The target is an RNA polymerase sigma factor 70 region 4 type 2 domain-containing protein from Mycobacteriaceae.

Target sequence: MTTDDHARLSSASPTTPPGVAPNRARVATALAHLSTDHRALLRRAVYDGWSTTQIAADLQIAENTVKAQLHYALRTLQQTLRDMGTVL

Starting nanobody, numbered sequentially along the chain: QVQLQESGGGLVQAGGSLRLSCAASGSISNIIYNGWYRQAPGKQRELLASIYKFGGTEYADSVKDRFTISRDNAKNTVYLQINSLKPEDTAVYYCNSESLVLFEDVFAYWGQGTQVTVSS

The predicted pose of the binder on its target:
């Protein structure tokens, strides 16, 4: 079942509708569209607990450059997911 | 699970300002994006402003001179400052958040909406 915006980024009722599996496949595809470097930055910043300051020091680049690359990565992920929501 | 609660709407005269708030609770550490949207009767929902986890912001061209999105991480609250309001800005305003869970899934959550009415 194709759900509304919850499978595509909207709120849903407390009871979870079927449809999570198709969303997961689309999310995996969208993550795969990111470069290896952008995926690694997101994992470090979102899940490994690194601050943008720590990443910048480790990579020896400006913190604003790290923020810009993370921003680009997140925007790309989101845009890819939104574009995929019209392809069925 | 993320719950979003919007506030700050109301009736305002043209030229006036409001600050809309969107307070988040629940599993907020996975939020990577917040957005503000609006929907007027008979129209499609319109994205107005976005703020990403690491600070980047983006605006719809129609509002970029008058609206400002910001976030207070200590309060887990996203704001939309809406200035120089026009009757055409009358709509229900919605906030949303997107969470990236387990680096595998993205979930969206929406607030209930807050009415903004701009009188001429």
């Amino acid at each position: 079942m194709t759900t509304d915006d919850h499978a595509r980024l909207s709120s849903a009722s407390p009871t979870t509708p079927p449809g999570v599996a198709p969303n997961r496949a689309r999310v995996a595809t969208a993550l795969a569209h990111l470069s290896t470097d952008h995926r690694a930055l997101l994992r470090r910043a979102v899940y490994d607990g690194w601050s943008t300051t720590q990443i910048a020091a480790d990579l020896q680049i400006a913190e604003n450059t790290v923020k810009a690359q993370l921003h680009y990565a997140l925007r790309t992920l989101q845009q890819t997911l939104r574009d995929m929501g019209t392809v069925l | 699970q993320v719950q979003l609660q919007e506030s700050g709407g109301g009736l305002v005269q043209a030229g006036g300002s409001l600050r809309l708030s969107c307070a988040a609770s629940g599993s907020i550490s996975n939020i990577i994006y917040n957005g503000w949207y609006r929907q007027a009767p008979g129209k499609q929902r319109e994205l107005l402003a976005s703020i990403y986890k690491f600070g980047g912001t983006e605006y719809a061209d129609s509002v970029k001179d008058r609206f400002t999105i910001s976030r207070d991480n200590a309060k887990n609250t996203v704001y939309l400052q809406i200035n120089s309001l026009k009757p055409e800005d009358t709509a229900v305003y919605y906030c949303n958040s997107e969470s990236l869970v387990l680096f595998e899934d993205v979930f969206a959550y929406w607030g209930q909406g807050t009415q903004v009415t701009v009188s001429s």

All structures here are predicted, and every binding outcome is computed from them rather than measured.

## Mutant 1: A108S

A108S leaves predicted binding about unchanged. Neither alanine nor serine at this CDR3 position keeps a steady hold on the target. The nanobody settles differently, and its Y37, F103 and D105 lose, respectively, a hydrogen bond to target R82 and packing against L42 and R24, at no evident cost. The starting design remains the incumbent.

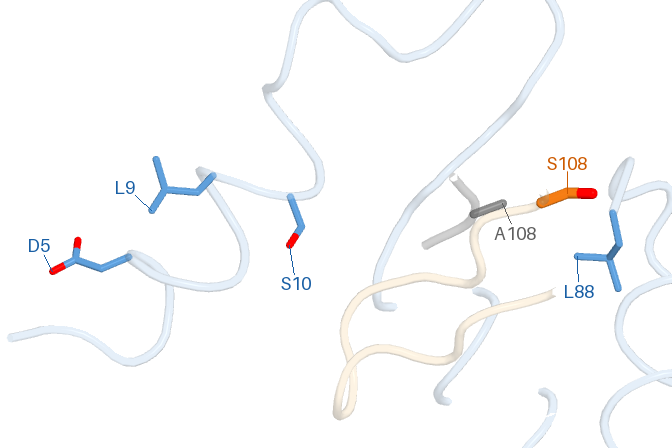
A108S near target D5, L9, S10 and L88, with the old side chain gray, the new one orange and target residues blue. Here and below, any dashes link polar atoms that lie close in one sampled model; the text counts only contacts that most of the models share.

## Mutant 2: Y33L/L102A/F103Y

With Y33L/L102A/F103Y, computed binding goes down. In CDR1, L33 keeps the contact with target Q78. In CDR3, A102 makes a backbone hydrogen bond to target Y47, but Y103 loses one, along with the phenylalanine's packing against target L31 and L42. A hydroxyl may sit poorly among those leucines, though its effect is not isolated. Binder Y37 and Y52 also lose hydrogen bonds, and the mutant is dropped.

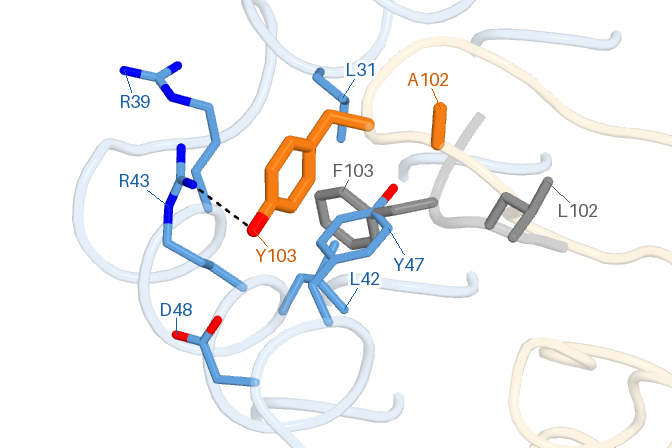
F103Y and L102A, with target L31, R39, L42, R43, Y47 and D48.

## Mutant 3: I32V/Y52T/E104Q

I32V/Y52T/E104Q is much less likely to bind, by the model, and is not kept. V32 still meets target L74. In CDR2, T52 retains target H71 and L74 but gives up the tyrosine's contact with R75 and hydrogen bond to Q78, while CDR3's Q104 loses the salt bridge to target R24. New hydrogen bonds to H71 from binder S50 and G56 do not compensate. Removing the broad aromatic ring at 52 is a plausible cause.

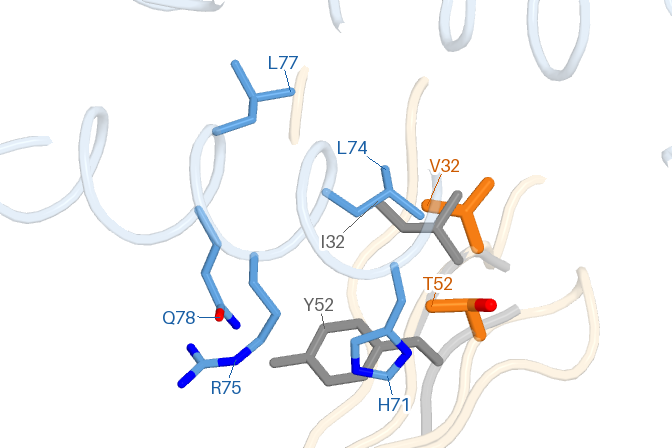
Y52T and I32V, with target H71, L74, R75, L77 and Q78.

## Mutant 4: K53M/E58Q/A108T

K53M/E58Q/A108T comes out behind in the prediction. In CDR2, M53 gains a hydrophobic contact with target V46, and Q58 stays against target R75 but loses the salt bridge to it and the hydrogen bond to H71. T108 finds no steady partner. The loss of glutamate's polar interactions may outweigh the added packing. The incumbent stands.

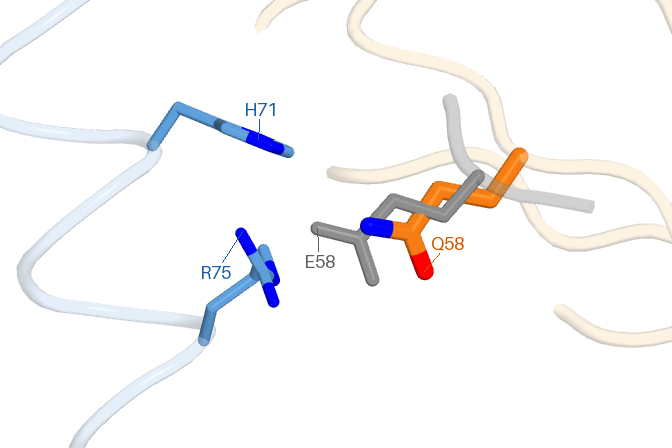
E58Q, with target H71 and R75.

## Mutant 5: T57G

Predicted binding is weaker with T57G, which is discarded. This CDR2 threonine has no steady target contact, and glycine only grazes target H71. Binder G55 gains a backbone hydrogen bond to H71 and L100 reaches target L77, while the contacts lost are those that mutant 1 shed harmlessly. Contacts therefore explain little; glycine may make the loop too flexible.

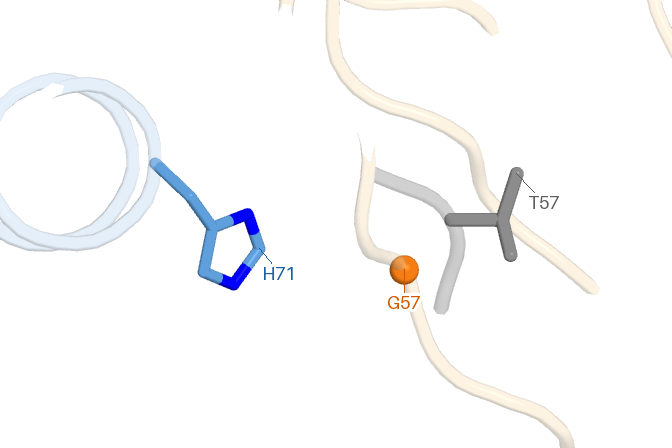
T57G, with target H71.

## Mutant 6: V106Y

V106Y improves predicted binding. The CDR3 valine lies against target V27 and L81. Tyrosine gives up V27, keeps L81, reaches L88 at the target's C-terminus and adds a backbone hydrogen bond to N23. The larger ring probably covers this leucine surface better. This mutant becomes the incumbent.

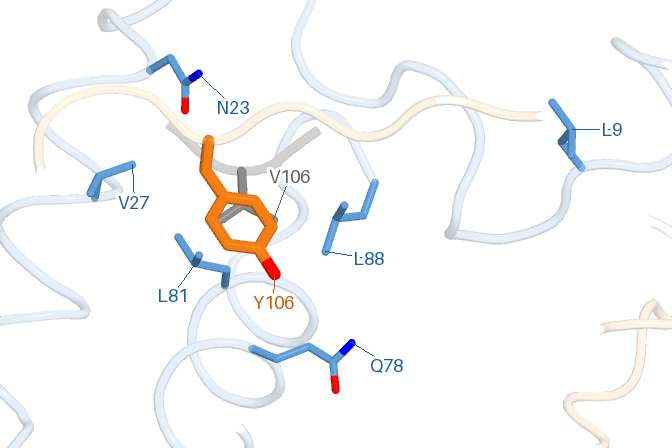
V106Y, with target L9, N23, V27, Q78, L81 and L88.

## Mutant 7: A108I

A108I comes out about level in the prediction. With Y106 present, binder A108 now touches target L88, and isoleucine does the same from a somewhat altered pose. The extra hydrophobic bulk finds no new partner, and the incumbent keeps alanine.

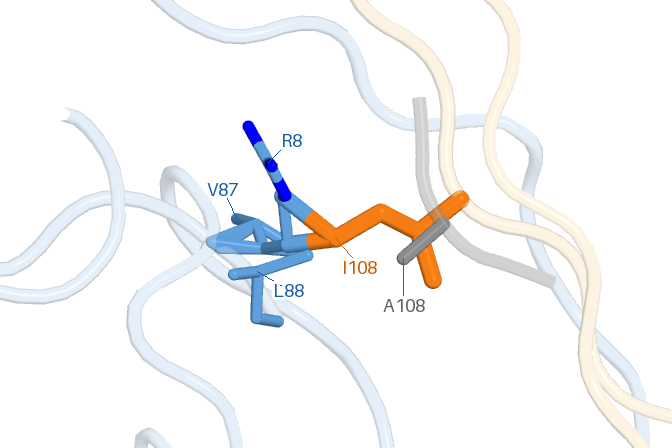
A108I, with target R8, V87 and L88.

## Mutant 8: Y52D/L102I/Y106L

Computed binding falls sharply for Y52D/L102I/Y106L. D52 hydrogen-bonds to target H71 and keeps L74, but no longer reaches R75 or Q78. I102 preserves the contact with target Y47, while L106 meets target Q78 and L81 and loses L88 and N23. Binder F103 also leaves target L31 and L42. Losing both tyrosine rings probably matters, although their shares cannot be separated. None of these mutations is retained.

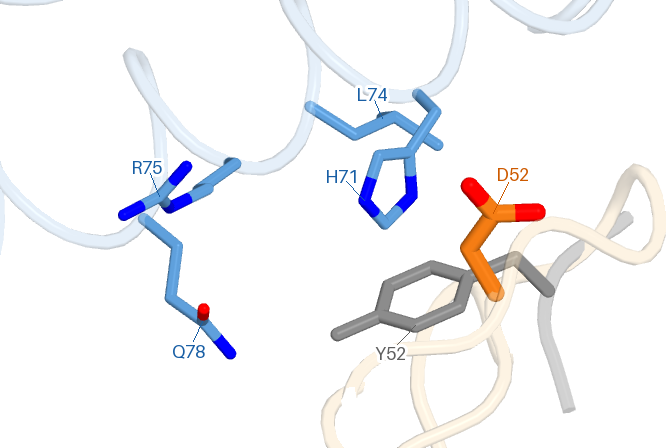
Y52D, with target H71, L74, R75 and Q78.

## Mutant 9: A108S

A108S, now made alongside Y106, gives stronger predicted binding. Serine itself only brushes target L88, where alanine rested more firmly, but the nanobody repositions so that its I32 gains packing against target V46 and its F103 against Y47. The benefit thus seems indirect, and it depends on the background, since the same mutation was neutral in mutant 1. The Y106, S108 design is the new incumbent.

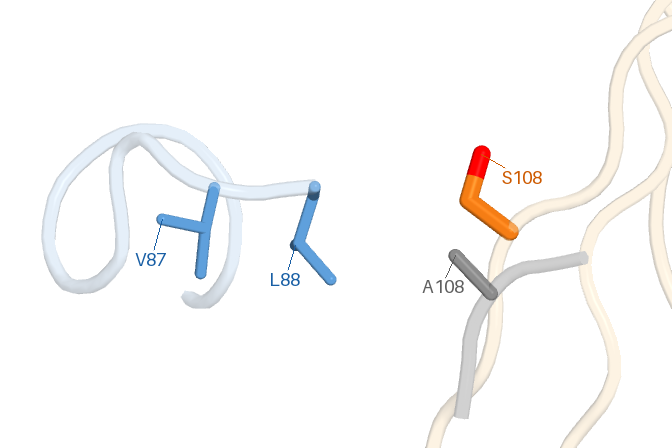
A108S, with target V87 and L88.

## Mutant 10: N30S

Predicted binding is essentially the same after N30S. Neither side chain at this CDR1 position engages the target steadily, so the exchange of small polar residues presumably has little to affect, even though the pose moves. N30 stays.

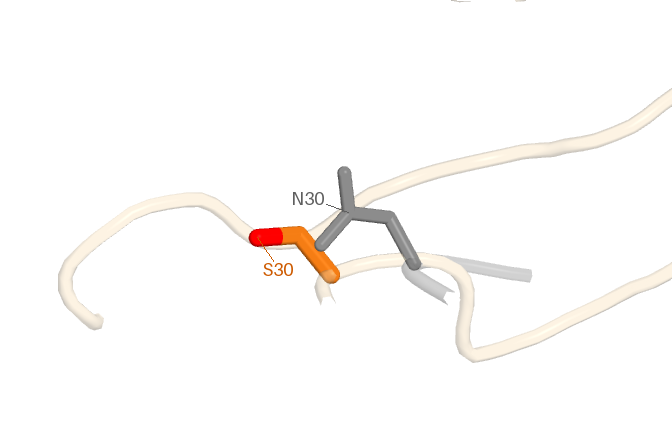
N30S, with no target residue close enough to be drawn.

## Mutant 11: G56A/E98Q/E104Q

G56A/E98Q/E104Q is more likely to bind, by the model. In CDR2, A56 rests against target H71, which glycine only skimmed. In CDR3, Q98 keeps the hydrogen bond to target Q78 but loses the salt bridge to R82, and Q104 loses the one to R24. Binder Y37 releases R82, Y106 gains target L77 and S108 settles against L88.

Closer packing may be worth more here than those salt bridges, though no single mutation can be credited. The result also suggests that E104Q was not the main problem in mutant 3. All three mutations pass into the incumbent.

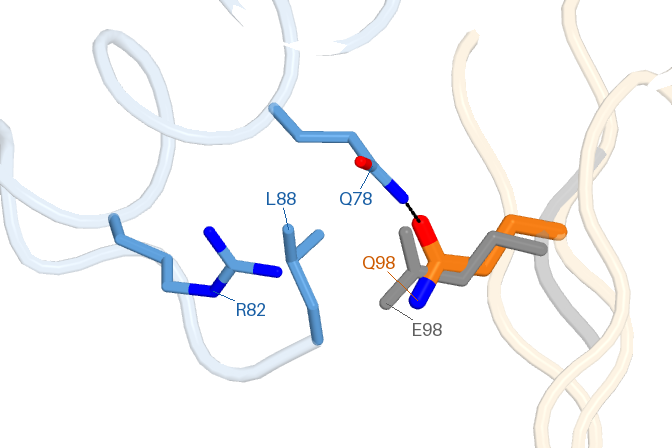
E98Q, with target Q78, R82 and L88.

## Mutant 12: E58Q/Y106V/F107L

E58Q/Y106V/F107L greatly reduces predicted binding. Q58 again loses target H71 and the salt bridge to R75. V106 keeps target L81 and L88 but trades L77 for V27, and CDR3 position 107 has no steady contact with either side chain. Binder F54 and F103 both leave target V46, despite new backbone hydrogen bonds from L100 and V101 to target Y47. Reversing the favorable V106Y and neutralizing E58 could both contribute. The incumbent is unaffected.

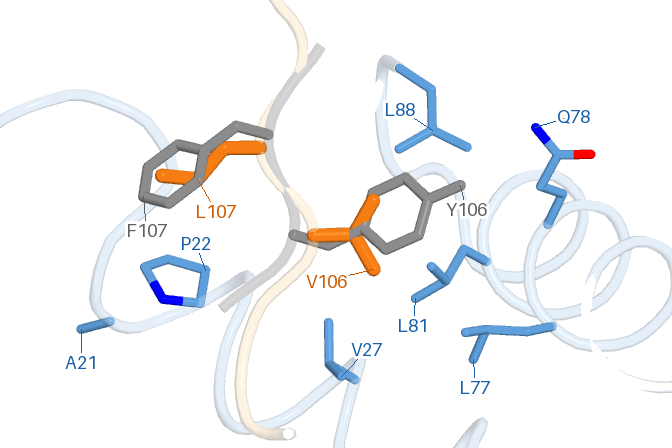
Y106V and F107L, with target A21, P22, V27, L77, Q78, L81 and L88.

## Mutant 13: F54L

F54L comes out far behind in the prediction. The CDR2 phenylalanine spans target A45, V46, T52, L70 and L74, a largely hydrophobic patch formed by helices. Leucine misses V46 and T52, and binder I32, L102 and F103 lose contacts too, with some gains elsewhere. As a lone mutation, this is good evidence that the patch needs the ring's size or shape as well as hydrophobicity. F54 is kept.

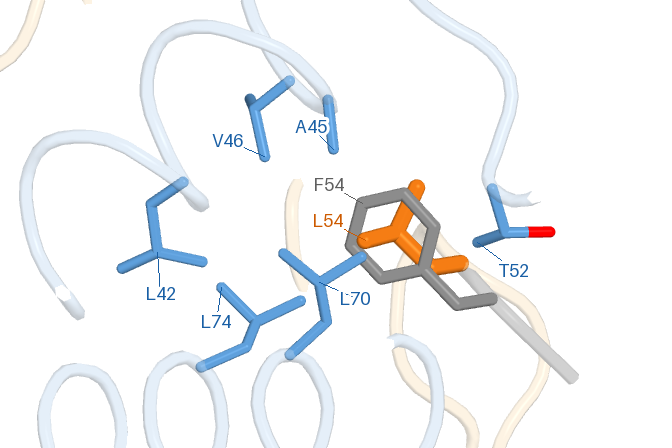
F54L, with target L42, A45, V46, T52, L70 and L74.

## Mutant 14: S108R

S108R lowers computed binding. Serine sits against target L88, whereas arginine turns to V87, touching it and hydrogen-bonding to its backbone. Meanwhile binder Y106 loses target L77 and L88, and F103 loses V46. The long, charged side chain appears to buy its hydrogen bond at the expense of aromatic packing, and the incumbent keeps serine.

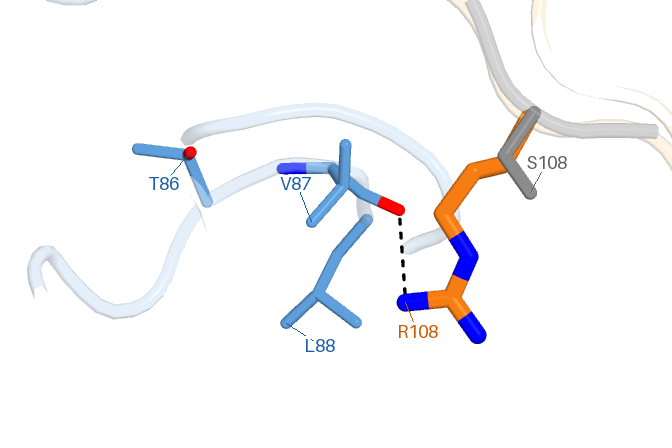
S108R, with target T86, V87 and L88.

## Mutant 15: E58R/F103Y/D105R

For E58R/F103Y/D105R, predicted binding is much weaker. R58 places a positive charge beside target R75, where glutamate made a salt bridge. F103 lies against target L31, R39, L42, R43, V46 and Y47, whereas Y103 makes only glancing contacts. In CDR3, R105 also loses the salt bridge to target R24. Charge repulsion and a poorly seated ring are both plausible causes, and the mutant is set aside.

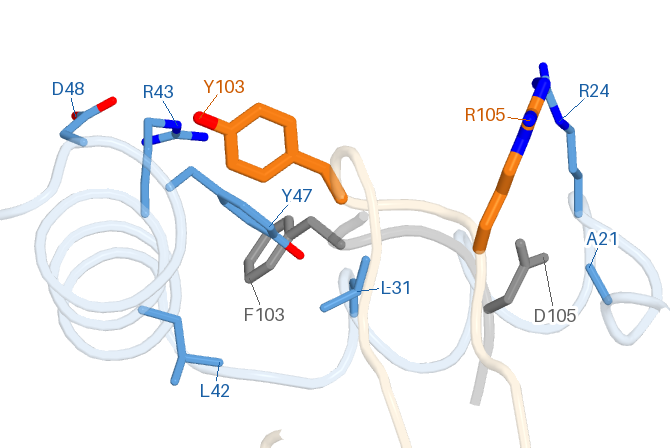
F103Y and D105R, with target A21, R24, L31, L42, R43, Y47 and D48.

## Mutant 16: D105K

With D105K, computed binding hardly moves. Lysine lies alongside target R24 without the aspartate's salt bridge, and binder E58 loses some packing against target H71. Tolerance of this charge reversal suggests that the bridge contributes little, and points to positions 58 and 103 as the likelier trouble in mutant 15. The incumbent keeps D105.

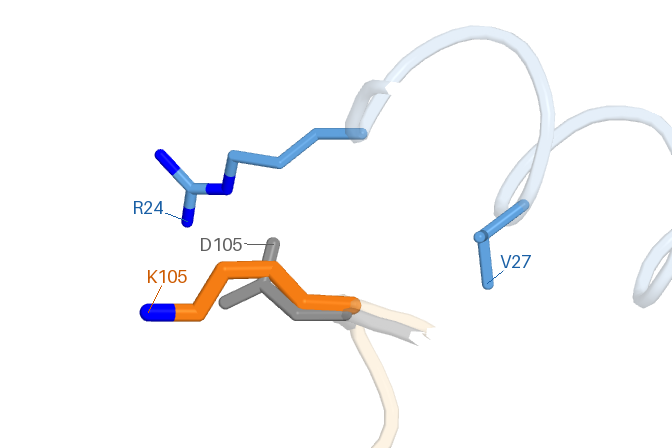
D105K, with target R24 and V27.

## The final design

The best design overall is mutant 11, which carries G56A/E98Q/E104Q/V106Y/A108S. Its predicted binding is far stronger than the starting design's, and its interface is modelled with confidence.

Final sequence: QVQLQESGGGLVQAGGSLRLSCAASGSISNIIYNGWYRQAPGKQRELLASIYKFGATEYADSVKDRFTISRDNAKNTVYLQINSLKPEDTAVYYCNSQSLVLFQDYFSYWGQGTQVTVSS

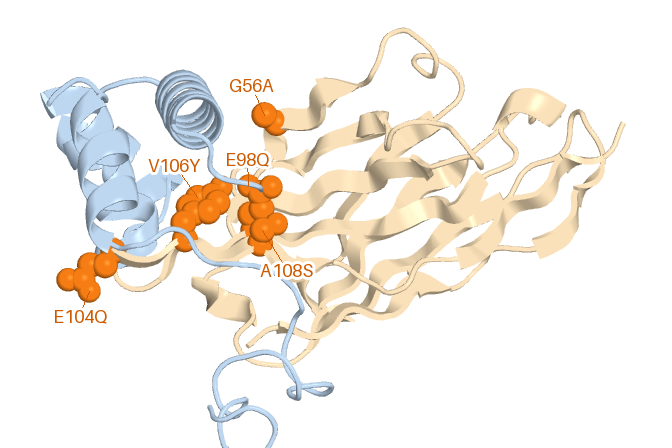
The whole final complex, with the target pale blue, the nanobody pale orange and side chains that differ from the start as orange spheres.

## What this target wants

The predictions favor aromatic side chains against the target's helices. Lone mutations support binder F54 over leucine on the patch around target V46, L70 and L74, and Y106 over valine at target L77, L81 and L88. They also favor Y52 along target H71 to Q78, F103 between L31 and Y47, and an acidic E58 facing R75. The evidence for these three is less direct: every replacement fared worse, but always together with other mutations.

The salt bridges to target R24 and R82 look dispensable, and the favored design has neutral glutamines at 98 and 104. It uses small residues at 56 and 108, against target H71 and L88, with serine helping at 108 only once Y106 is present.

The predictions argue against shrinking the aromatic residues, adding a hydroxyl at 103, removing the negative charge at 58, and placing glycine at 57 or arginine at 108. A new hydrogen bond does not appear to repay the loss of hydrophobic packing on this surface.